The binder covered a surface of the target, a YlxR family protein from Eubacteriales, made up of a helical face, a short strand and the loop that follows it. The binder itself was an 86-residue helical miniprotein.

Target sequence: MTLRQVPQRTCVGCRGTFPQKQLLRIAAKGPGGVSLDLTQKMPGRGAYLCYSEECLEKAKKRQSLQRALRCPLPEIIWIEIDQAVKSAHKREE

Starting binder sequence: GPSFAEAAKRAVRKVRRAAREEKFKDPYEAHQYLMQLVRREFTKFFEREDLTERERREVKRYAAEAFAYPYRVYRRMEREERRRRQ

Predicted complex (target, then binder):
Amino acid sequence: MTLRQVPQRTCVGCRGTFPQKQLLRIAAKGPGGVSLDLTQKMPGRGAYLCYSEECLEKAKKRQSLQRALRCPLPEIIWIEIDQAVKSAHKREE
Amino acid sequence: GPSFAEAAKRAVRKVRRAAREEKFKDPYEAHQYLMQLVRREFTKFFEREDLTERERREVKRYAAEAFAYPYRVYRRMEREERRRRQ
Repeated sequence: MTLRQVPQRTCVGCRGTFPQKQLLRIAAKGPGGVSLDLTQKMPGRGAYLCYSEECLEKAKKRQSLQRALRCPLPEIIWIEIDQAVKSAHKREE
Repeated sequence: GPSFAEAAKRAVRKVRRAAREEKFKDPYEAHQYLMQLVRREFTKFFEREDLTERERREVKRYAAEAFAYPYRVYRRMEREERRRRQ
């Protein structure tokens, strides 16, 4: 057996398991240090979300990101997350 | 006064100018710089408790507009890097 497994992470919205690179990572280094992490390599506690408006809505309703990151999320971060999800669905043209 | 909307528009212009004029060494640096700039410019609006609902909606609209620049620049630079490697 020679196949290498890719890192798997759980979406906090739908609770599905996916390759880490398919998920939006939100990283936190304490209450004021929340940021989106496109590299998947930023230090700090991470939470993962499908690039899906449905999953984002579930995460908002259940406060899943706040619990996973152990800190509150400022409104500006929610706007940033929403834009990231929308941008992933935008077609080239 | 010269309203929160006008201040938010100025913030969008500042982000747009940075996105067009700053020299970035890689897509990650570009995204991080522009994302931090948007947050720095707009967090002060969202920390206020005296915005009306209308004002808050307007500022949110401009914030969303500003957040598009980190992703546009990131994606553009990523495509350019891949092209250069061929």

The target's helical face offered the nonpolar Ile76 and Ile79 among the polar Glu75, Glu80 and Gln83, while the strand carried Ser35 and the loop Leu38 and Thr39. The binder met this surface with its second and third helices. All structures here were computed, and every effect on binding is a prediction drawn from them rather than a measurement.

In the first round, with R39F, predicted binding came out weaker than for the starting design. Arg39, in the binder's second helix, had lain against the target's Ser35 and formed a salt bridge with Glu80. Phenylalanine cannot pair with a charge, but the variant could not be placed reliably, so this explanation remained tentative.

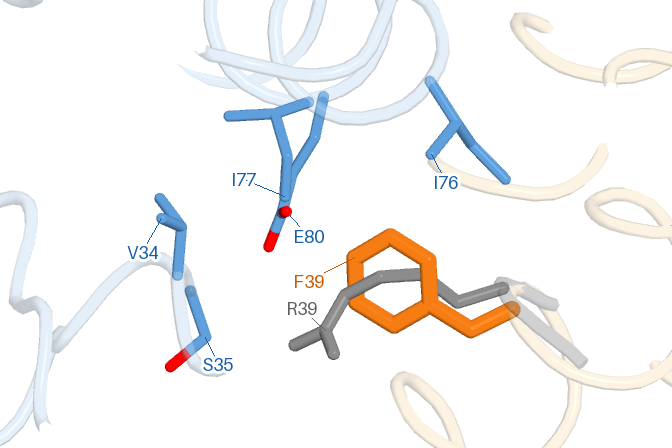
R39F near the target's Ser35 and Glu80, with the old side chain gray, the new one orange and target residues blue. Only one of the repeated predictions is pictured each time, with dashes for its possible hydrogen bonds; the description keeps to bonds found in a majority of the models.

Variant M35R had a higher predicted affinity than the starting design and was carried forward. The binder's Met35, also in the second helix, had only rested against the target's Glu80. Arginine formed a salt bridge with it and hydrogen-bonded to Ser35, probably a better match for this polar patch. The binder's Arg39 gave up both partners and bonded to the target's Val34 backbone instead.

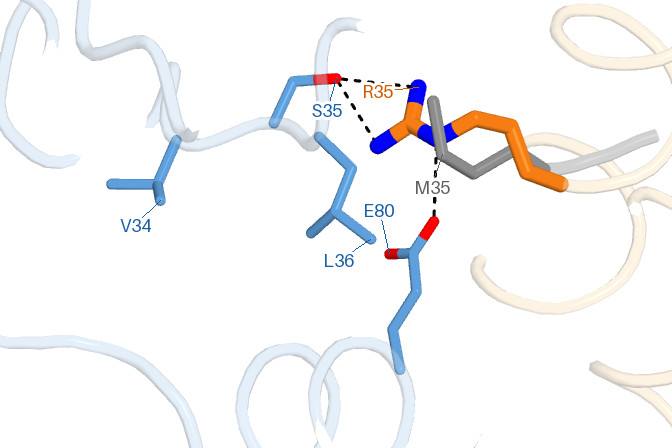
M35R beside the target's Ser35 and Glu80.

Against the best design so far, A63S+Y71R was predicted to make a far poorer binder. In the third helix, Ala63 had touched the target's Ile79, and Tyr71 its Leu38, Ala84 and Ser87. Both changes put more polar groups at largely nonpolar contacts, but no dependable pose emerged and their effects could not be separated.

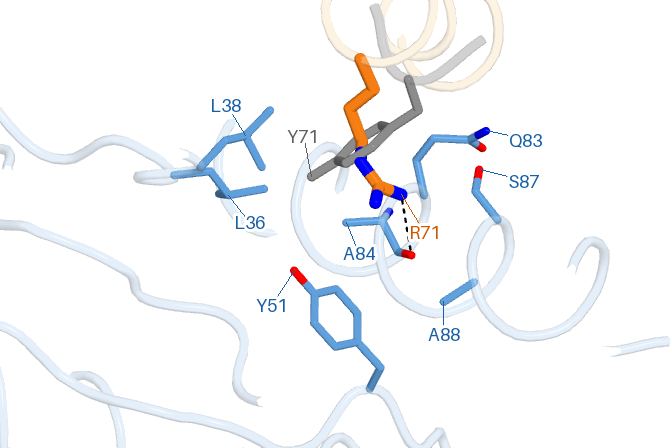
Y71R among the target's Leu38, Ala84 and Ser87.

With V73F, modelled binding came out weaker than for the best design so far. Neither side chain at this third-helix position touched the target consistently. The binder's Arg35 and Arg39 lost packing against the target's Ser35 and Ile77, respectively, suggesting an indirect effect of the larger ring.

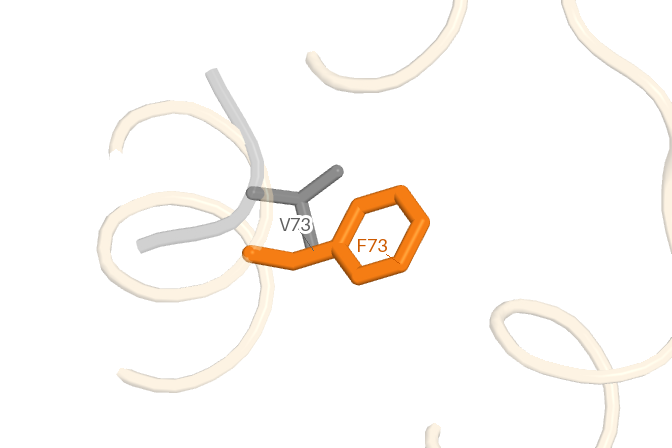
V73F, with no target residue near enough to draw.

Variant K60R+R75E had a predicted affinity similar to that of the best design so far and was not kept. At third-helix position 60, arginine preserved lysine's salt bridge to the target's Glu75 and its contact with Ile79. The binder's Arg75, further along, had bonded to the target's Ser87 backbone but lain near the like-charged Arg91. Glutamate paired with Arg91 instead, yet the two changes brought no net gain.

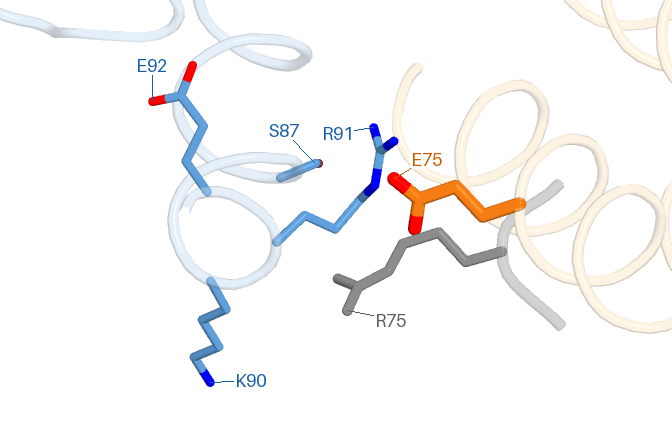
R75E near the target's Ser87 and Arg91.

Against the best design so far, R35K was predicted to weaken the binder. Lysine kept the hydrogen bond to the target's Ser35 and added one to the Leu36 backbone, but lost the Glu80 salt bridge. Positive charge alone seemed insufficient, perhaps because arginine's broad tip spans strand and helix more easily.

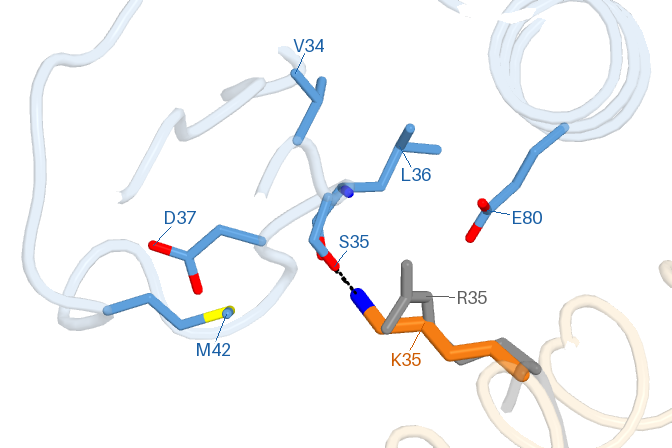
R35K beside the target's Ser35, Leu36 and Glu80.

With R35Y+F46L, computed binding came out weaker than for the best design so far. Tyrosine bonded to the target's Val34 backbone and lay against Ser35, Ile77 and Glu80, without a salt bridge. Phe46, in the binder's second helix, had covered the target's Glu75, Ile76 and Ile79, whereas the smaller leucine reached only Ile76. Either loss could have mattered.

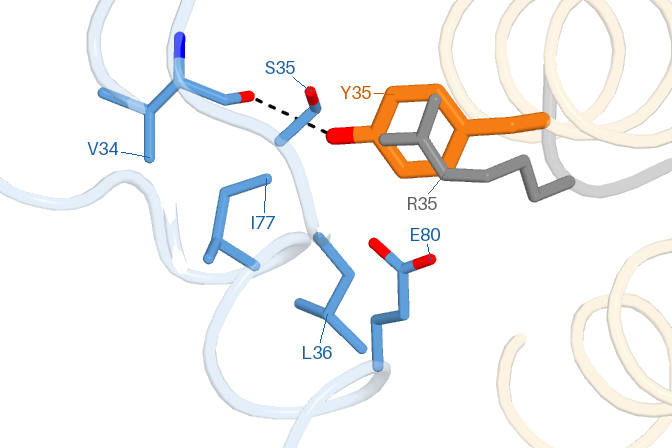
R35Y among the target's Val34, Ser35, Ile77 and Glu80.

Variant R75L had a higher predicted affinity and became the best design so far. Leucine gave up the bond to the target's Ser87 backbone and settled against Arg91, while the binder's Ala64 and Tyr71 gained contacts with the target's Gln83 and Tyr51, respectively. Relief of charge repulsion may have helped, but glutamate had also offered that, without benefit alongside K60R, so the new packing may have counted too.

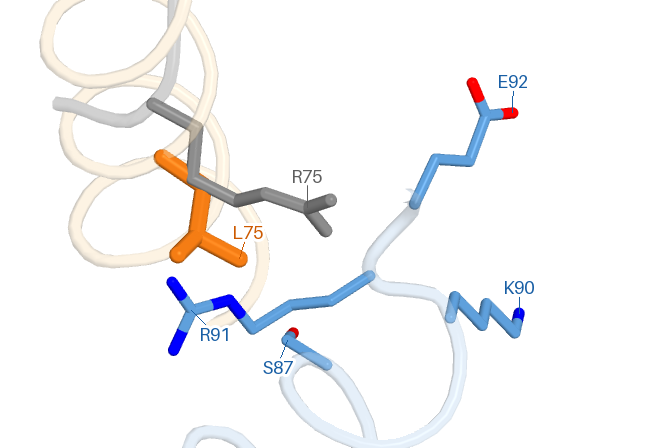
R75L near the target's Ser87 and Arg91.

Against the best design so far, R35M was predicted to leave a far poorer binder. Restoring methionine removed this position's hydrogen bond to the target's Ser35 and its salt bridge with Glu80, and the binder's Tyr71 slipped from the target's Tyr51 and Ala88. The binder's Arg39 resumed pairing with Glu80, apparently without compensating.

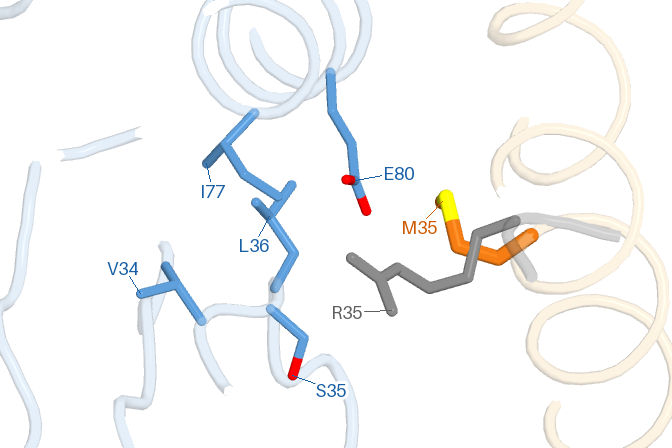
R35M beside the target's Ser35 and Glu80.

With K60I+F67K, predicted binding came out far weaker than for the best design so far. The binder's Lys60 had paired with the target's Glu75, and Phe67, in the third helix, had covered Ile76, Ile79, Glu80 and Gln83. The changes removed a complementary charge and put a charge at a hydrophobic site. Both were plausible causes, though the variant's pose was uncertain.

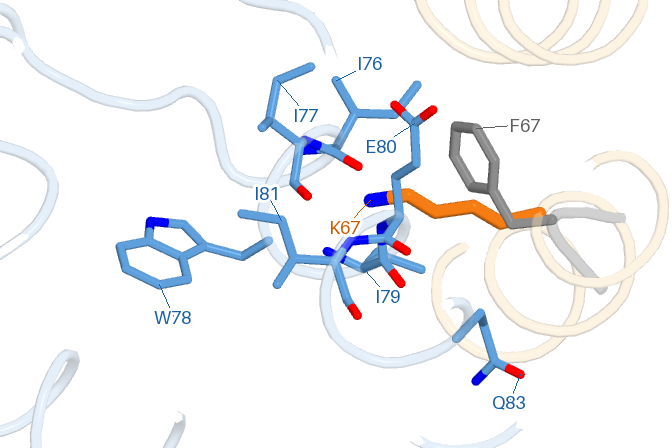
F67K, laid onto the earlier design's pose, facing the target's Ile76, Ile79, Glu80 and Gln83.

Variant Y71Q had a lower expected affinity than the best design so far. The binder's tyrosine had reached the target's Leu38, Tyr51, Ala84, Ser87 and Ala88, whereas glutamine only grazed Ala84 and Ser87. It seemed to surrender the ring's packing without forming polar bonds in return.

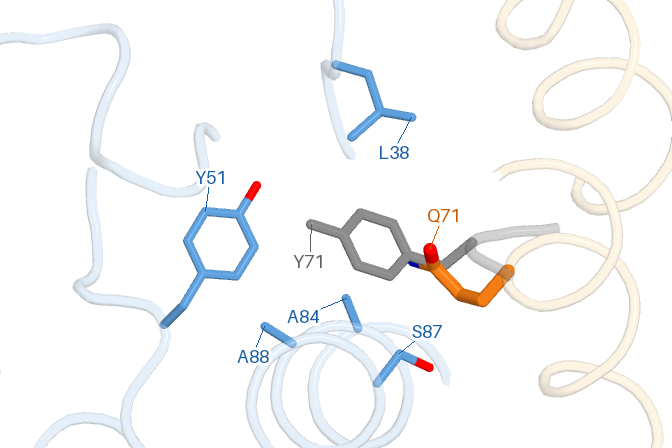
Y71Q among the target's Leu38, Tyr51, Ala84 and Ser87.

Against the best design so far, F67V was predicted to weaken the binder. Valine touched the same target residues as phenylalanine, but the binder's Ala63, Ala64 and Tyr71 lost contact with the target's Ile79, Gln83 and Tyr51, respectively. The ring's bulk may have helped seat the whole third helix.

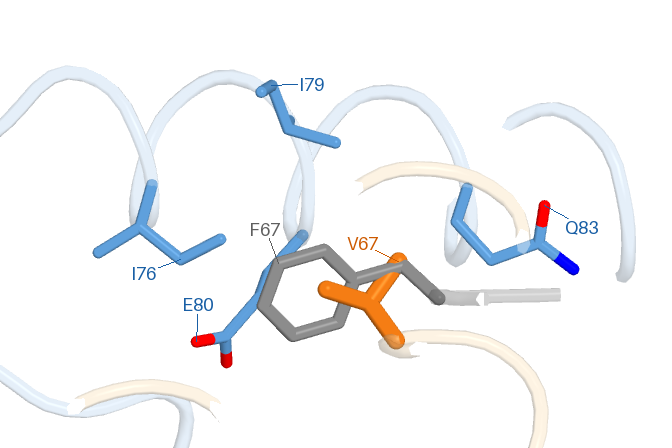
F67V against the target's Ile76, Ile79, Glu80 and Gln83.

With Q36N, modelled binding came out stronger than for the best design so far, and the change was kept. Neither amide at this second-helix position made lasting contact with the target. The binder's Arg35 lost its bonds to the target's Ser35 and Glu80, while Arg39 regained the Glu80 salt bridge. These contacts did not explain the gain.

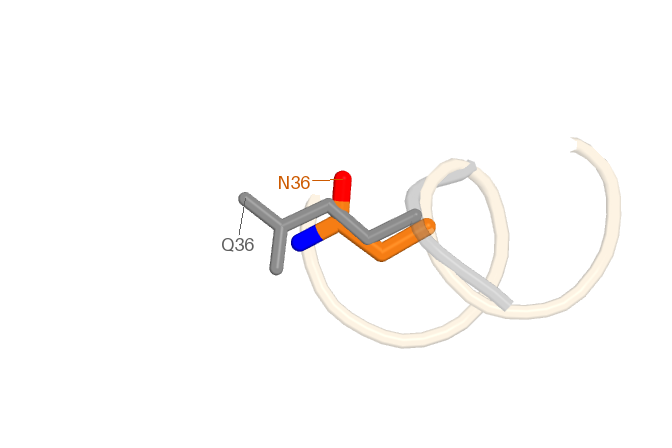
Q36N, with no target residue near enough to draw.

Variant R39Q+A68R had a higher predicted affinity and replaced the best design so far. Glutamine traded Arg39's contacts with the target's Val34, Ser35 and Glu80 for packing on Ile76, and the binder's Arg35 recovered the Glu80 salt bridge. In the third helix, Ala68 had only brushed the target's Gln83 and Ser87, whereas arginine hydrogen-bonded to Gln83. That bond, or less competition for Glu80, may have helped, but neither change was tested alone.

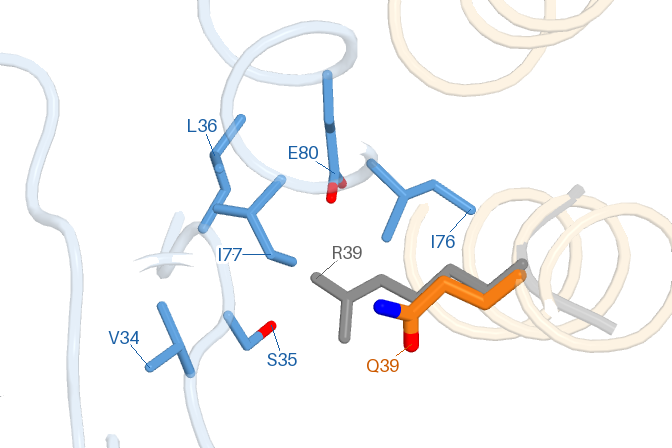
R39Q near the target's Val34, Ser35, Ile76 and Glu80.

Against the best design so far, E29D was predicted to leave binding about unchanged, and it was not adopted. Neither acid at this second-helix position engaged the target steadily. The binder's His31 gained contact with the target's Leu36, while Arg68 lost its bond to Gln83.

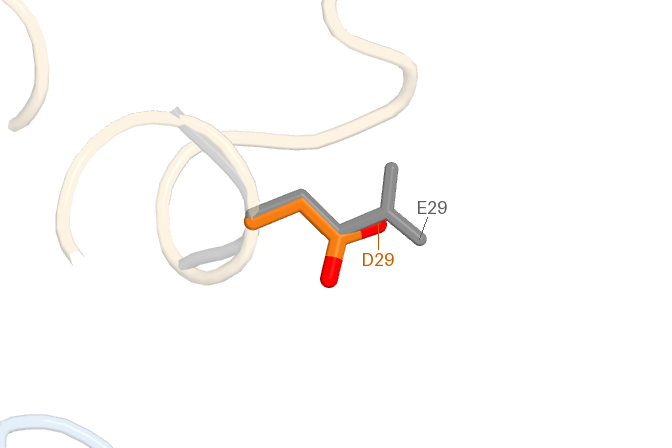
E29D, with no target residue near enough to draw.

With P27S+Y71E, predicted binding came out stronger than for the best design so far, and both changes were kept. Glutamate retained only Leu38 of tyrosine's packing partners on the target, but hydrogen-bonded to Gln83 and Ser87 and formed a salt bridge with Arg91. Its charge may explain the contrast with glutamine. Position 27, in the second helix, stayed clear of the target, yet the neighbouring Tyr28 shifted from the target's Leu38 onto Lys41 and Met42, so serine may also have contributed.

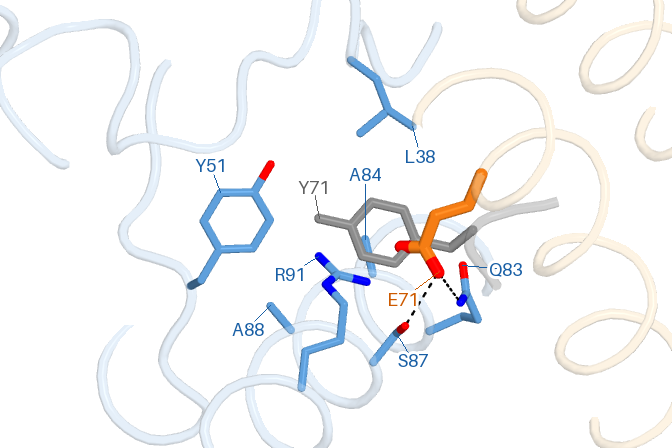
Y71E among the target's Leu38, Gln83, Ser87 and Arg91.

This variant, carrying P27S+M35R+Q36N+R39Q+A68R+Y71E+R75L, was the best overall. It was predicted to bind far better than the starting design, with a confidently modelled interface.

Final binder sequence: GPSFAEAAKRAVRKVRRAAREEKFKDSYEAHQYLRNLVQREFTKFFEREDLTERERREVKRYAAEAFRYPERVYLRMEREERRRRQ

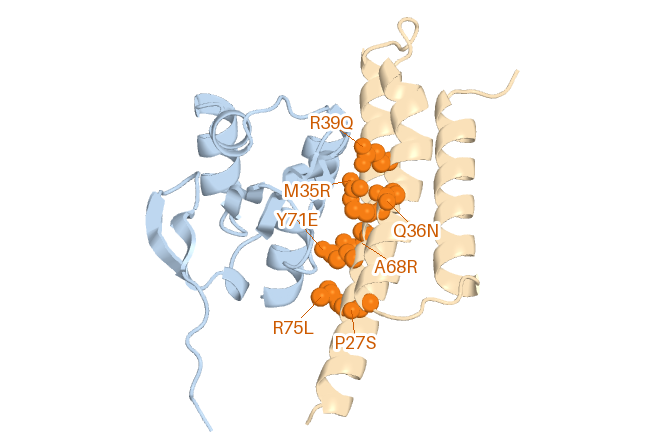
The final complex, with the target pale blue, the binder pale orange and side chains that differ from the start as orange spheres.

For this target, the predictions favored a hydrophobic centre bordered by matched charges. The binder's Phe67 and, on less direct evidence, Phe46 supplied large rings over the target's Ile76 and Ile79. Arginine was preferred at binder position 35, facing the target's Ser35 and Glu80, and Lys60 and Arg56 supplied positive charge opposite its Glu75. Near the target's Arg91, the preferred design had leucine at position 75 and glutamate at 71, the latter tested only with P27S. The binder's Tyr28, His31 and Tyr74 covered the target's loop, although none was varied.

The predictions argued against shrinking Phe67, replacing Arg35, or giving up the ring at 71 without polar bonds in return. They also disfavored phenylalanine at binder positions 39 and 73, the latter showing that even residues clear of the target could matter.